Mutating a minibinder against a Luteococcus NTF2 family protein

The starting design was a 94-residue minibinder that laid two helices across the strands of its target, a nuclear transport factor 2 family protein from Luteococcus. All structures and binding outcomes here came from a prediction model, and none was measured experimentally.

Target sequence: MTGLEQEGAGEQQELVELNRRIGEAESAADRDFFEALLCEQFVMQRPTGRLDDRAALLDGLATGAVRRTEQVKVQTFGERRAVVTCLVTKWQETEGGATGPGADAACFHNLRVFIRDGHAAPWRLLAWLNEPHPTR

Starting binder: MDEKEEDALLIYDVPRSFLPILGIGEEEFDKSFKKIQDKYGKKSDNGNFIVPEEDFVEYAKEILKEVKKLFKKFNLKKEKFNKFEKILKHILLN

A model of the two together, with the target as the first chain:
């Protein structure tokens, strides 16, 4: 009777892993993943500044890009809300399949806001701001 | 944490997380927002920052006004502020 769960630590790791999975799910065009993750009222700002909703994200899923997620930072606000930032490097998959990120890679800052009904409920993605990383 | 505490923290922390992404250092935001926090902020019974319900709308307006001033100071487009404002208000309604 001594197996205690650390709520803060468990939430942090859960959200870190969820945010790595988002990049993988985008690259796989995993519609089922996003249908489960996105709030009905989901809103996103694309790197171009365009505002997309749930349907636009789902309809825009496509394969062909490889993504790497780094620098995941998680803040939780009680049991029901979280803000996550991360960097995503995106580059095109080649026919040879042997390329990592190169000169054509683009990097994006992400800010994602998650909500849930309580500790036992799954996190859902409410809002996502995606900004280009300054070119260097 | 009660819902009002969450809302007061979110309206502060979402811009605080987003502005550095736009190249505006956290210290610029923190300087701008200290007066607002001092004016509206109180401690809850748990010692957390809260804004009383009767003050929350004005608190949120003051935060957004300061964010808008920072957008102008750093030559970010008004359209980008308008989109951010829309998203932040959406977050607070849910």
């Amino acid at each position: 009777m001594t197996g205690l769960e650390q709520e803060g630590a468990g939430e942090q790791q859960e959200l870190v892993e969820l945010n790595r999975r988002i990049g993988e799910a985008e690259s796989a065009a995993d519609r089922d993943f996003f249908e489960a993750l996105l709030c009905e009222q989901f809103v996103m700002q694309r790197p171009t500044g365009r505002l997309d909703d749930r349907a636009a994200l789902l309809d825009g899923l496509a394969t062909g890009a490889v993504r790497r997620t780094e620098q995941v930072k998680v803040q939780t606000f009680g049991e029901r809300r979280a803000v996550v930032t991360c960097l995503v490097t995106k580059w095109q998959e080649t026919e040879g399949g042997a390329t990592g990120p190169g000169a054509d890679a683009a990097c994006f800052h992400n800010l994602r806001v998650f909500i849930r009904d309580g500790h036992a409920a799954p996190w859902r993605l409410l809002a996502w701001l995606n900004e280009p990383h300054p070119t260097r | 944490m009660d819902e009002k505490e969450e809302d007061a923290l979110l309206i502060y922390d979402v811009p605080r997380s987003f502005l550095p992404i736009l190249g505006i250092g956290e210290e610029e935001f923190d300087k701008s927002f200290k007066k607002i926090q001092d004016k509206y902020g109180k401690k809850s019974d748990n010692g957390n920052f809260i804004v009383p319900e009767e003050d929350f709308v004005e608190y949120a307006k003051e935060i957004l006004k300061e964010v808008k001033k920072l957008f102008k100071k750093f030559n970010l487009k008004k359209e980008k502020f308008n989109k951010f404002e829309k998203i932040l208000k959406h977050i607070l309604l849910n």

The binder's helix 1 ran from target F77, R80 and R81 toward L111 and E131, while helix 4 covered target V43, L51, V113 and L126 to L129. Each step mutated the parent sequence, meaning the best design so far, and was compared with it. All mutations are in the binder.

Step 1 was M1F/L10A/F18Q. N-terminal M1 had rested on target F77 and G78, while in helix 1, L10 met target F77 and R81, and F18 met target L111, L129 and E131. The modelled interface deteriorated sharply, and the binder could not be placed reliably. Stripping two large hydrophobic side chains from one helix probably cost too much packing.

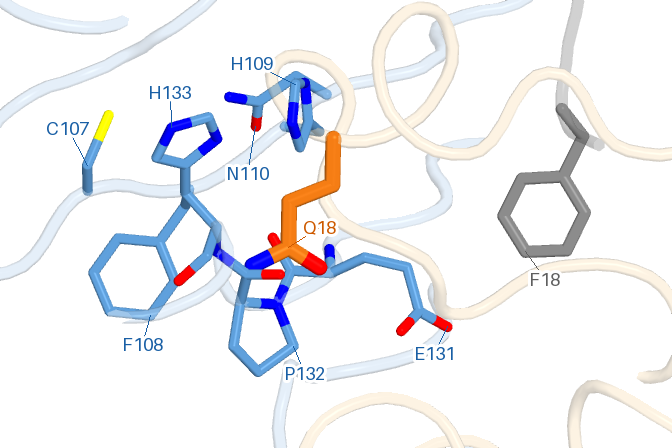
F18Q, laid onto the parent's pose, near target H109 and E131, with the old side chain gray, the new one orange and target residues blue. In every panel, a dashed line is a polar contact in that particular model; the text counts only contacts that most of the models share.

Step 2, M1F/N94E, changed both ends of the chain. Besides M1's contacts with target F77 and G78, this involved N94's hydrogen bond to target Q41 and its packing on Q41 and L126. The result was a much poorer modelled interface. Both replacements kept those contacts, and F1 added a backbone hydrogen bond to target R80, so the contacts did not explain the loss.

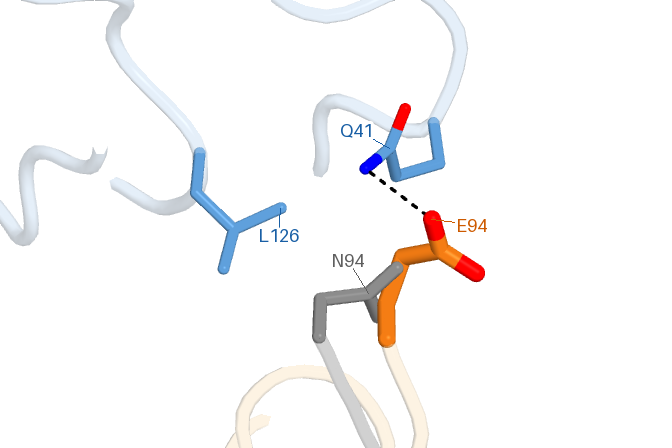
N94E beside target Q41 and L126.

Step 3 combined E3K/L10H/N94V. E3 in helix 1 had only grazed target R80 and R81, L10 lay against target F77 and R81, and N94 bonded to target Q41. The modelled interface deteriorated badly, leaving no trustworthy pose. Lysine near arginines, polar histidine in a packing position and a valine side chain unable to hydrogen bond were all plausible causes.

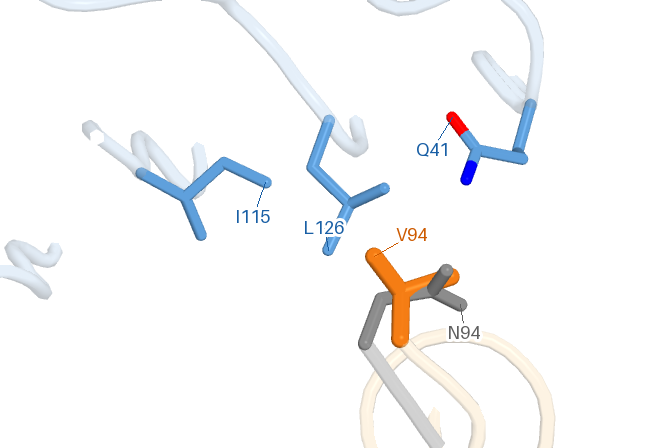
N94V with target Q41, I115 and L126.

Step 4 tried L10I/I87K/N94S, again replacing the binder's contacts with target F77, R81 and Q41, along with I87 in helix 4, which sat on target V43, L51 and L129. A large deterioration of the modelled interface followed, with no dependable placement. Putting a charge on that hydrophobic patch was the likeliest problem, though it was not tested alone.

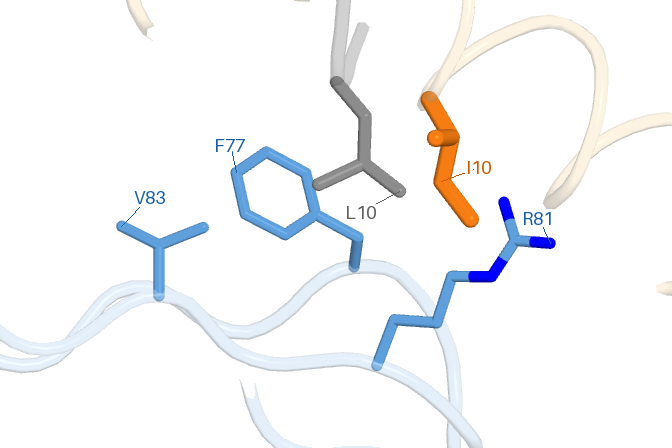
L10I, laid onto the parent's pose, near target F77, R81 and V83.

Step 5 was M1Y/E3L/I91F. M1 had touched target F77 and G78, E3 lay at the edge of the target arginines, and I91 in helix 4 packed against target V113 and A127. The modelled interface deteriorated greatly, and the binder's position became uncertain. A rigid ring may have fitted poorly into the space that isoleucine filled.

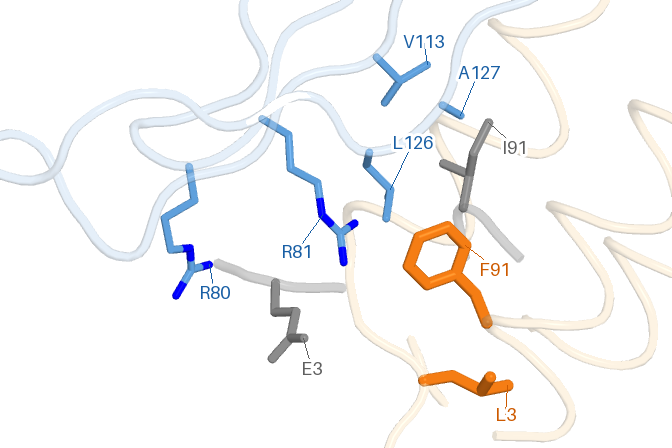
I91F and E3L, laid onto the parent's pose, with target R80, R81, V113 and A127.

Step 6, K80M/I87F, stayed within helix 4, where K80 formed a salt bridge with target E131 and I87 covered target V43, L51 and L129. Here the modelled interface deteriorated substantially. M80 hardly reached E131, and F87 moved onto target Q45, A127 and W128 while keeping L129. Binder K83 also lost its hydrogen bond to target G49, suggesting that the ring had displaced a helix already deprived of its charge pair.

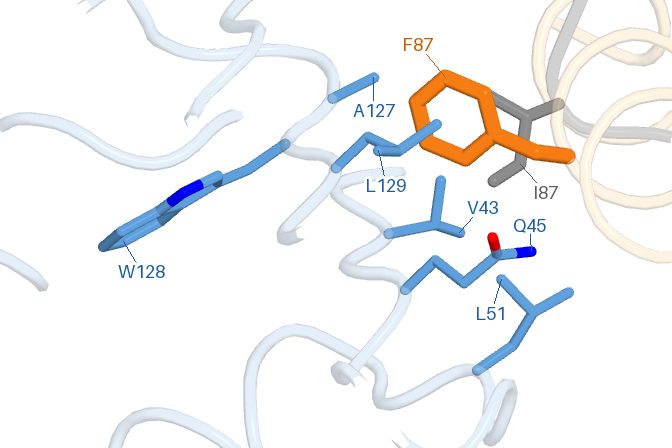
I87F among target V43, Q45, L51, W128 and L129.

Step 7 made I91A/L92S near the end of helix 4. I91 had lain on target V113 and A127, and L92 just brushed target R81. The modelled interface came out far worse. A91 kept only V113, S92 had no steady contact, and binder M1, E6 and L10 all left target F77. Shrinking these side chains apparently altered the seating of helix 1 too.

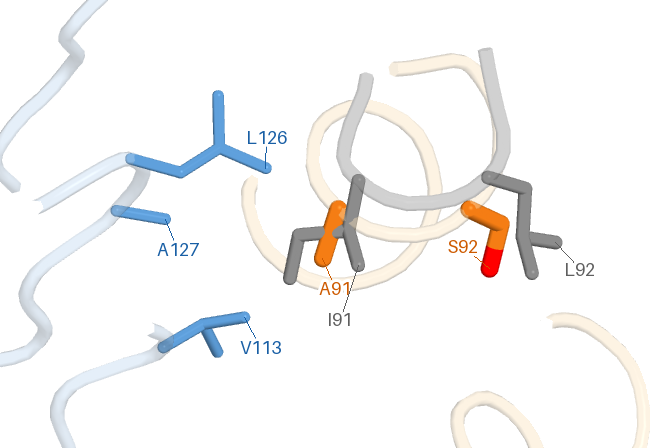
I91A and L92S near target V113, L126 and A127.

Step 8 paired A8S/K83R. A8 in helix 1 had no steady target contact, while K83 in helix 4 hydrogen bonded to the backbone of target G49 and packed on G49 and L51. The modelled interface improved, and this became the parent sequence. R83 kept the same contacts and S8 made no lasting ones. Arginine's broad guanidinium group may have suited the backbone bond better, but the contacts showed no clear cause, and serine could have contributed.

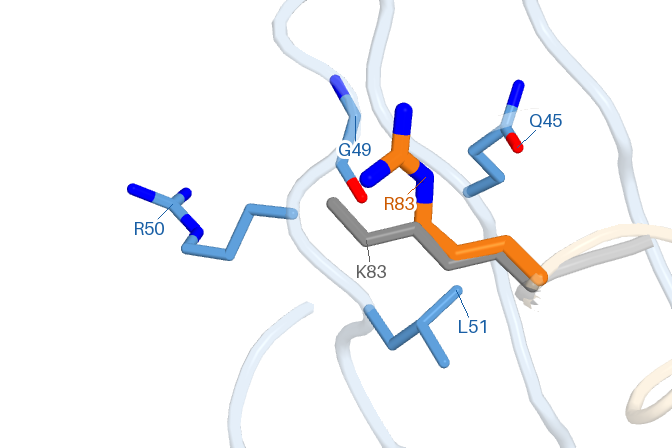
K83R beside target Q45, G49, R50 and L51.

Step 9 brought D7E/S17D/L22F to helix 1. D7 had a salt bridge to target R81, S17 a hydrogen bond to target Q75, and L22 packed on target E131. The modelled interface deteriorated markedly. F22 still met E131, but E7 and D17 barely reached the target. Losing both polar links probably mattered, and keeping the negative charge at position 7 had not preserved its bridge.

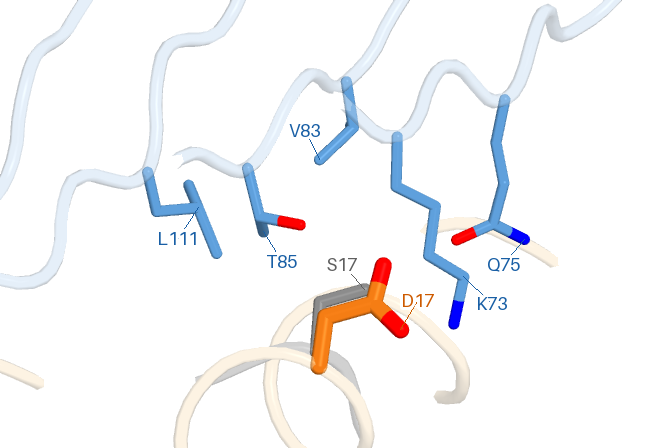
S17D near target K73, Q75, V83, T85 and L111.

Step 10 was E6K/F84V. In the parent sequence, E6 of helix 1 bridged to target R80 and R81 and packed on F77 and R81, while F84 of helix 4 rested on target L129. A steep deterioration of the modelled interface resulted. K6 put a positive charge close to R80, and V84 lost steady contact. Repulsion and lost packing likely both contributed.

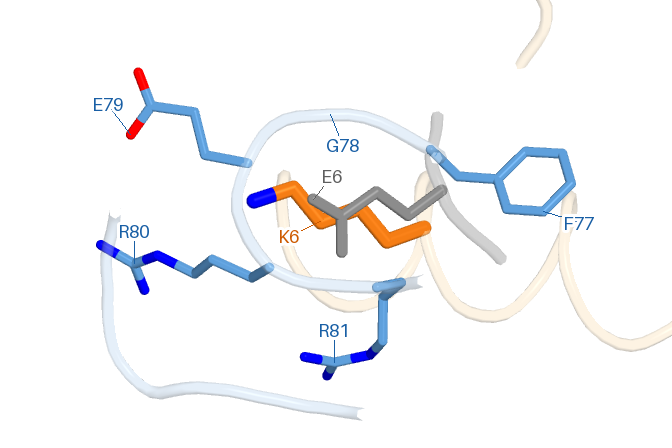
E6K with target F77, R80 and R81.

Step 11 tested M1R/R83N/I87L. M1 had met target F77 and G78, R83 held target G49 and L51, and I87 in this parent packed on target L129. The modelled interface deteriorated. L87 covered target V43, L51 and L129, and N83 kept the G49 backbone bond but stopped packing on G49, while R1 had no stable partner. The losses at positions 1 and 83 seemed likelier causes than the leucine.

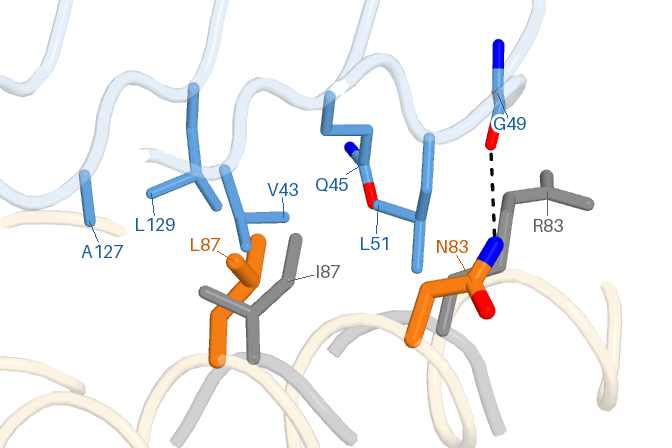
I87L and R83N with target V43, G49, L51 and L129.

Step 12, M1S/E6Y/L92Q, replaced the methionine on target F77 and G78, the glutamate bridging target R80 and R81, and the leucine grazing target R81. The modelled interface deteriorated relative to the parent sequence. S1 and Q92 made no steady contacts, Y6 merely packed on R81, and binder L10 left F77. Tyrosine presumably could not make up for the charge pairing.

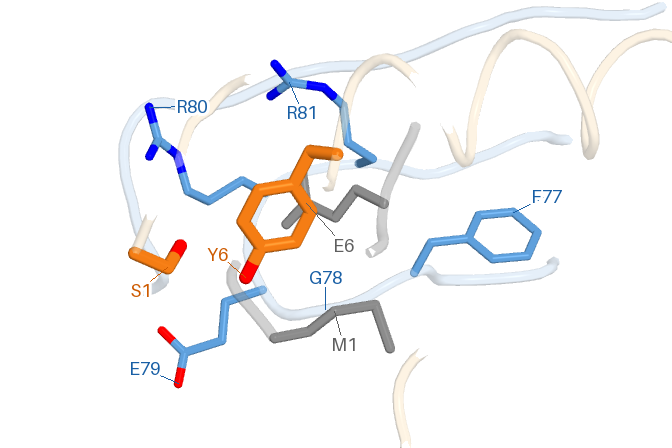
E6Y and M1S near target F77, G78, R80 and R81.

Step 13 introduced S17Y/R83F/I91Y. The old residues had bonded to target Q75, bonded to the target G49 backbone, and packed on target V113 and A127, respectively. The modelled interface deteriorated heavily. Y17 kept the Q75 bond, but F83 traded G49 for packing that stretched to target W128 and L129, and Y91 turned to target R81 and L126. The added bulk seemed to shift the binder away from its earlier fit.

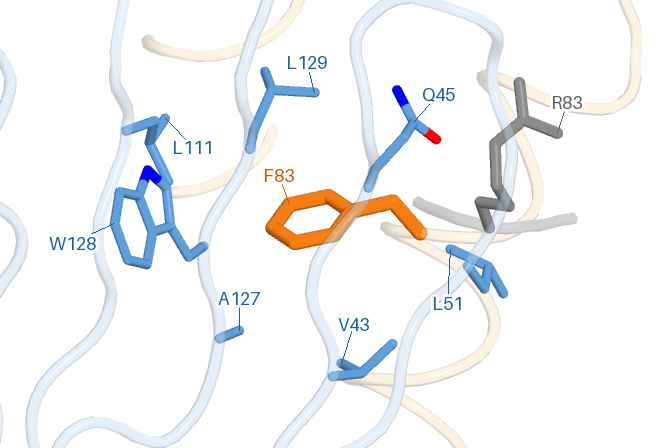
R83F, with the old binder laid onto the new pose, among target Q45, L51, W128 and L129.

Step 14 was E3A/S17G. In this parent E3 formed a salt bridge with target R81, and S17 bonded to target Q75. The modelled interface fared much worse. Neither link survived, and binder D7 lost its own bridge to R81. Glycine may also have loosened helix 1.

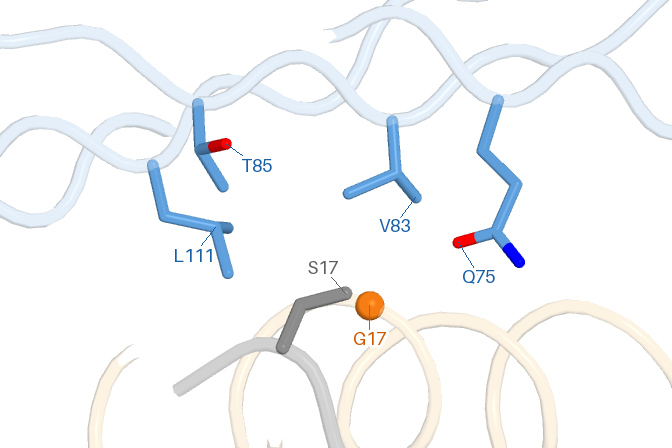
S17G near target Q75, V83, T85 and L111.

Step 15 made L9P/L22F in helix 1, where L9 lay on target F77 and L22 on target E131. The modelled interface deteriorated. Both new residues kept those partners, but binder M1 left F77 and binder E6 lost its bridge to target R81. Proline lacks the backbone NH needed for helical hydrogen bonding and may have distorted this stretch.

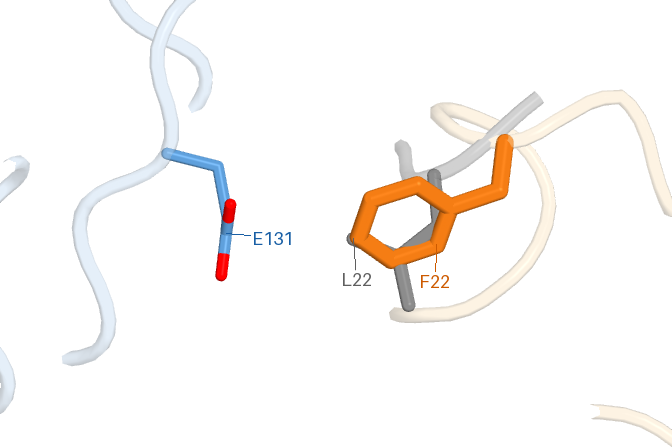
L22F beside target E131.

Step 16, D7E/L10G, altered the aspartate paired with target R81 and the leucine against target F77 and R81. Deterioration of the modelled interface was severe, and no reliable pose emerged. Glycine removed a packing side chain and favors helices poorly, either of which could have compounded the change at position 7.

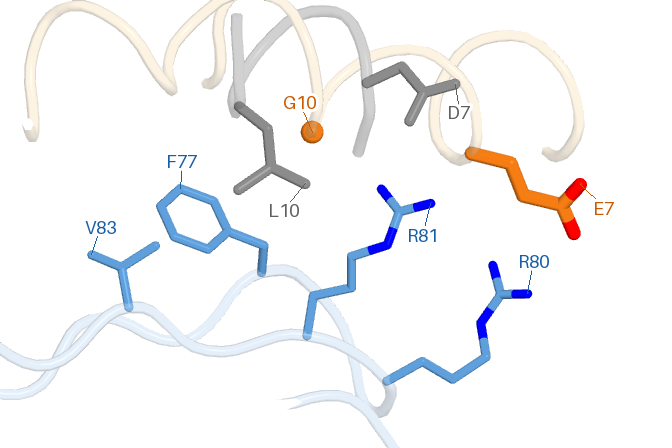
L10G and D7E, laid onto the parent's pose, near target F77, R80, R81 and V83.

Step 17 combined D13E/S17N/F18Y in helix 1. D13 had packed on target F77, S17 bonded to target Q75, and F18 lay on target L111, L129 and E131. The modelled interface improved, making this the parent sequence. E13 kept F77 and bonded to Q75, while N17 kept its Q75 bond and packed on target T85. Y18 gave up L111 but hydrogen bonded to target Q45 and E131, and binder R83 also bonded to Q45. Slightly longer side chains apparently reached unused polar partners, though no single mutation could be credited.

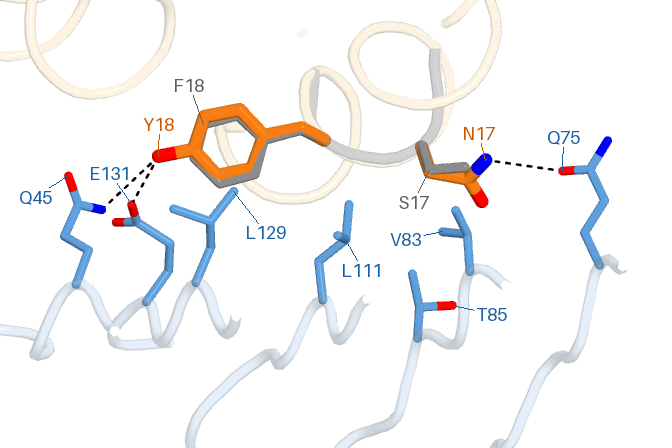
F18Y and S17N with target Q45, Q75, T85, L129 and E131.

Step 18 was D7Y/L10Q/F84W. D7 had bridged to target R81, L10 packed on target F77 and R81, and F84 on target L129. The modelled interface deteriorated by a wide margin. Q10 hydrogen bonded to R81 and the backbones of target A82 and F114, but Y7 only packed on R81 and W84 scarcely met L129. Binder E6 lost its R81 bridge, and binder Y18 and R83 their bonds to target Q45. The new bonds seemingly did not offset those losses.

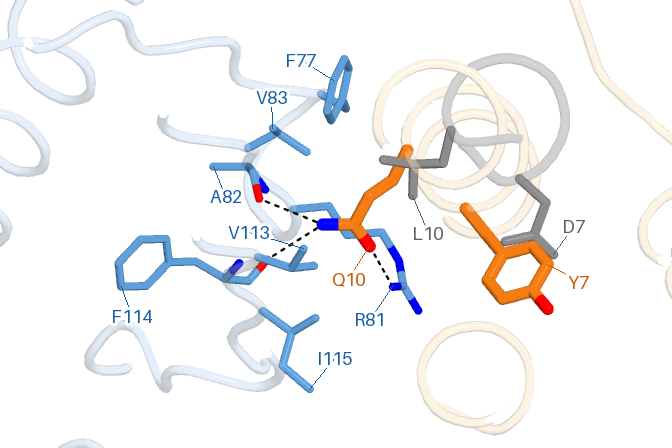
L10Q and D7Y near target F77, R81, A82 and F114.

The best design overall was the one from step 17, carrying A8S/D13E/S17N/F18Y/K83R. Its modelled interface was confidently placed and improved on the start.

Final binder: MDEKEEDSLLIYEVPRNYLPILGIGEEEFDKSFKKIQDKYGKKSDNGNFIVPEEDFVEYAKEILKEVKKLFKKFNLKKEKFNRFEKILKHILLN

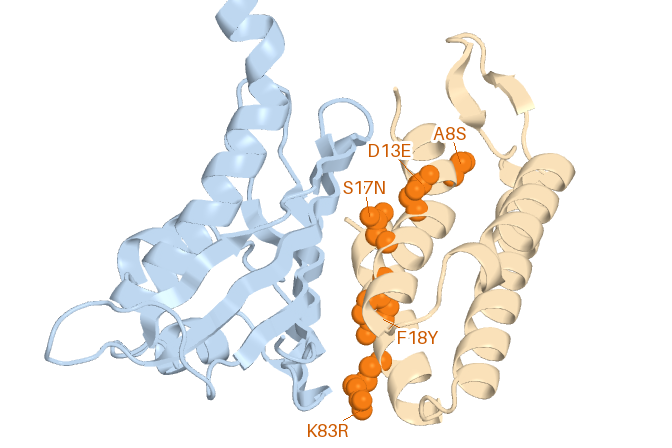
The whole final complex, with the target pale blue, the binder pale orange and side chains that differ from the start as orange spheres.

Since every step changed several residues, the preferences at individual positions remain inferences. Around target F77, the predictions favored hydrophobic binder residues M1, L9 and L10, with acidic E6 and D7 facing target R80 and R81. Every variant that replaced L10 did far worse. Further along helix 1, they favored E13 and N17 bonding to target Q75, and Y18 combining a ring on target L129 with a hydroxyl for target Q45 and E131.

On helix 4, the predictions favored binder K80 opposite target E131, R83 reaching target Q45 and the G49 backbone, and F84 on target L129. Medium aliphatic side chains at binder positions 87 and 91 suited target V43, L129, V113 and A127, with binder H90 and N94 bonding to target Q41. They argued against positive charges near the target arginines, charge on the hydrophobic patch, aromatic bulk at binder positions 83, 87 and 91, trimming the packing residues, and glycine or proline within helix 1.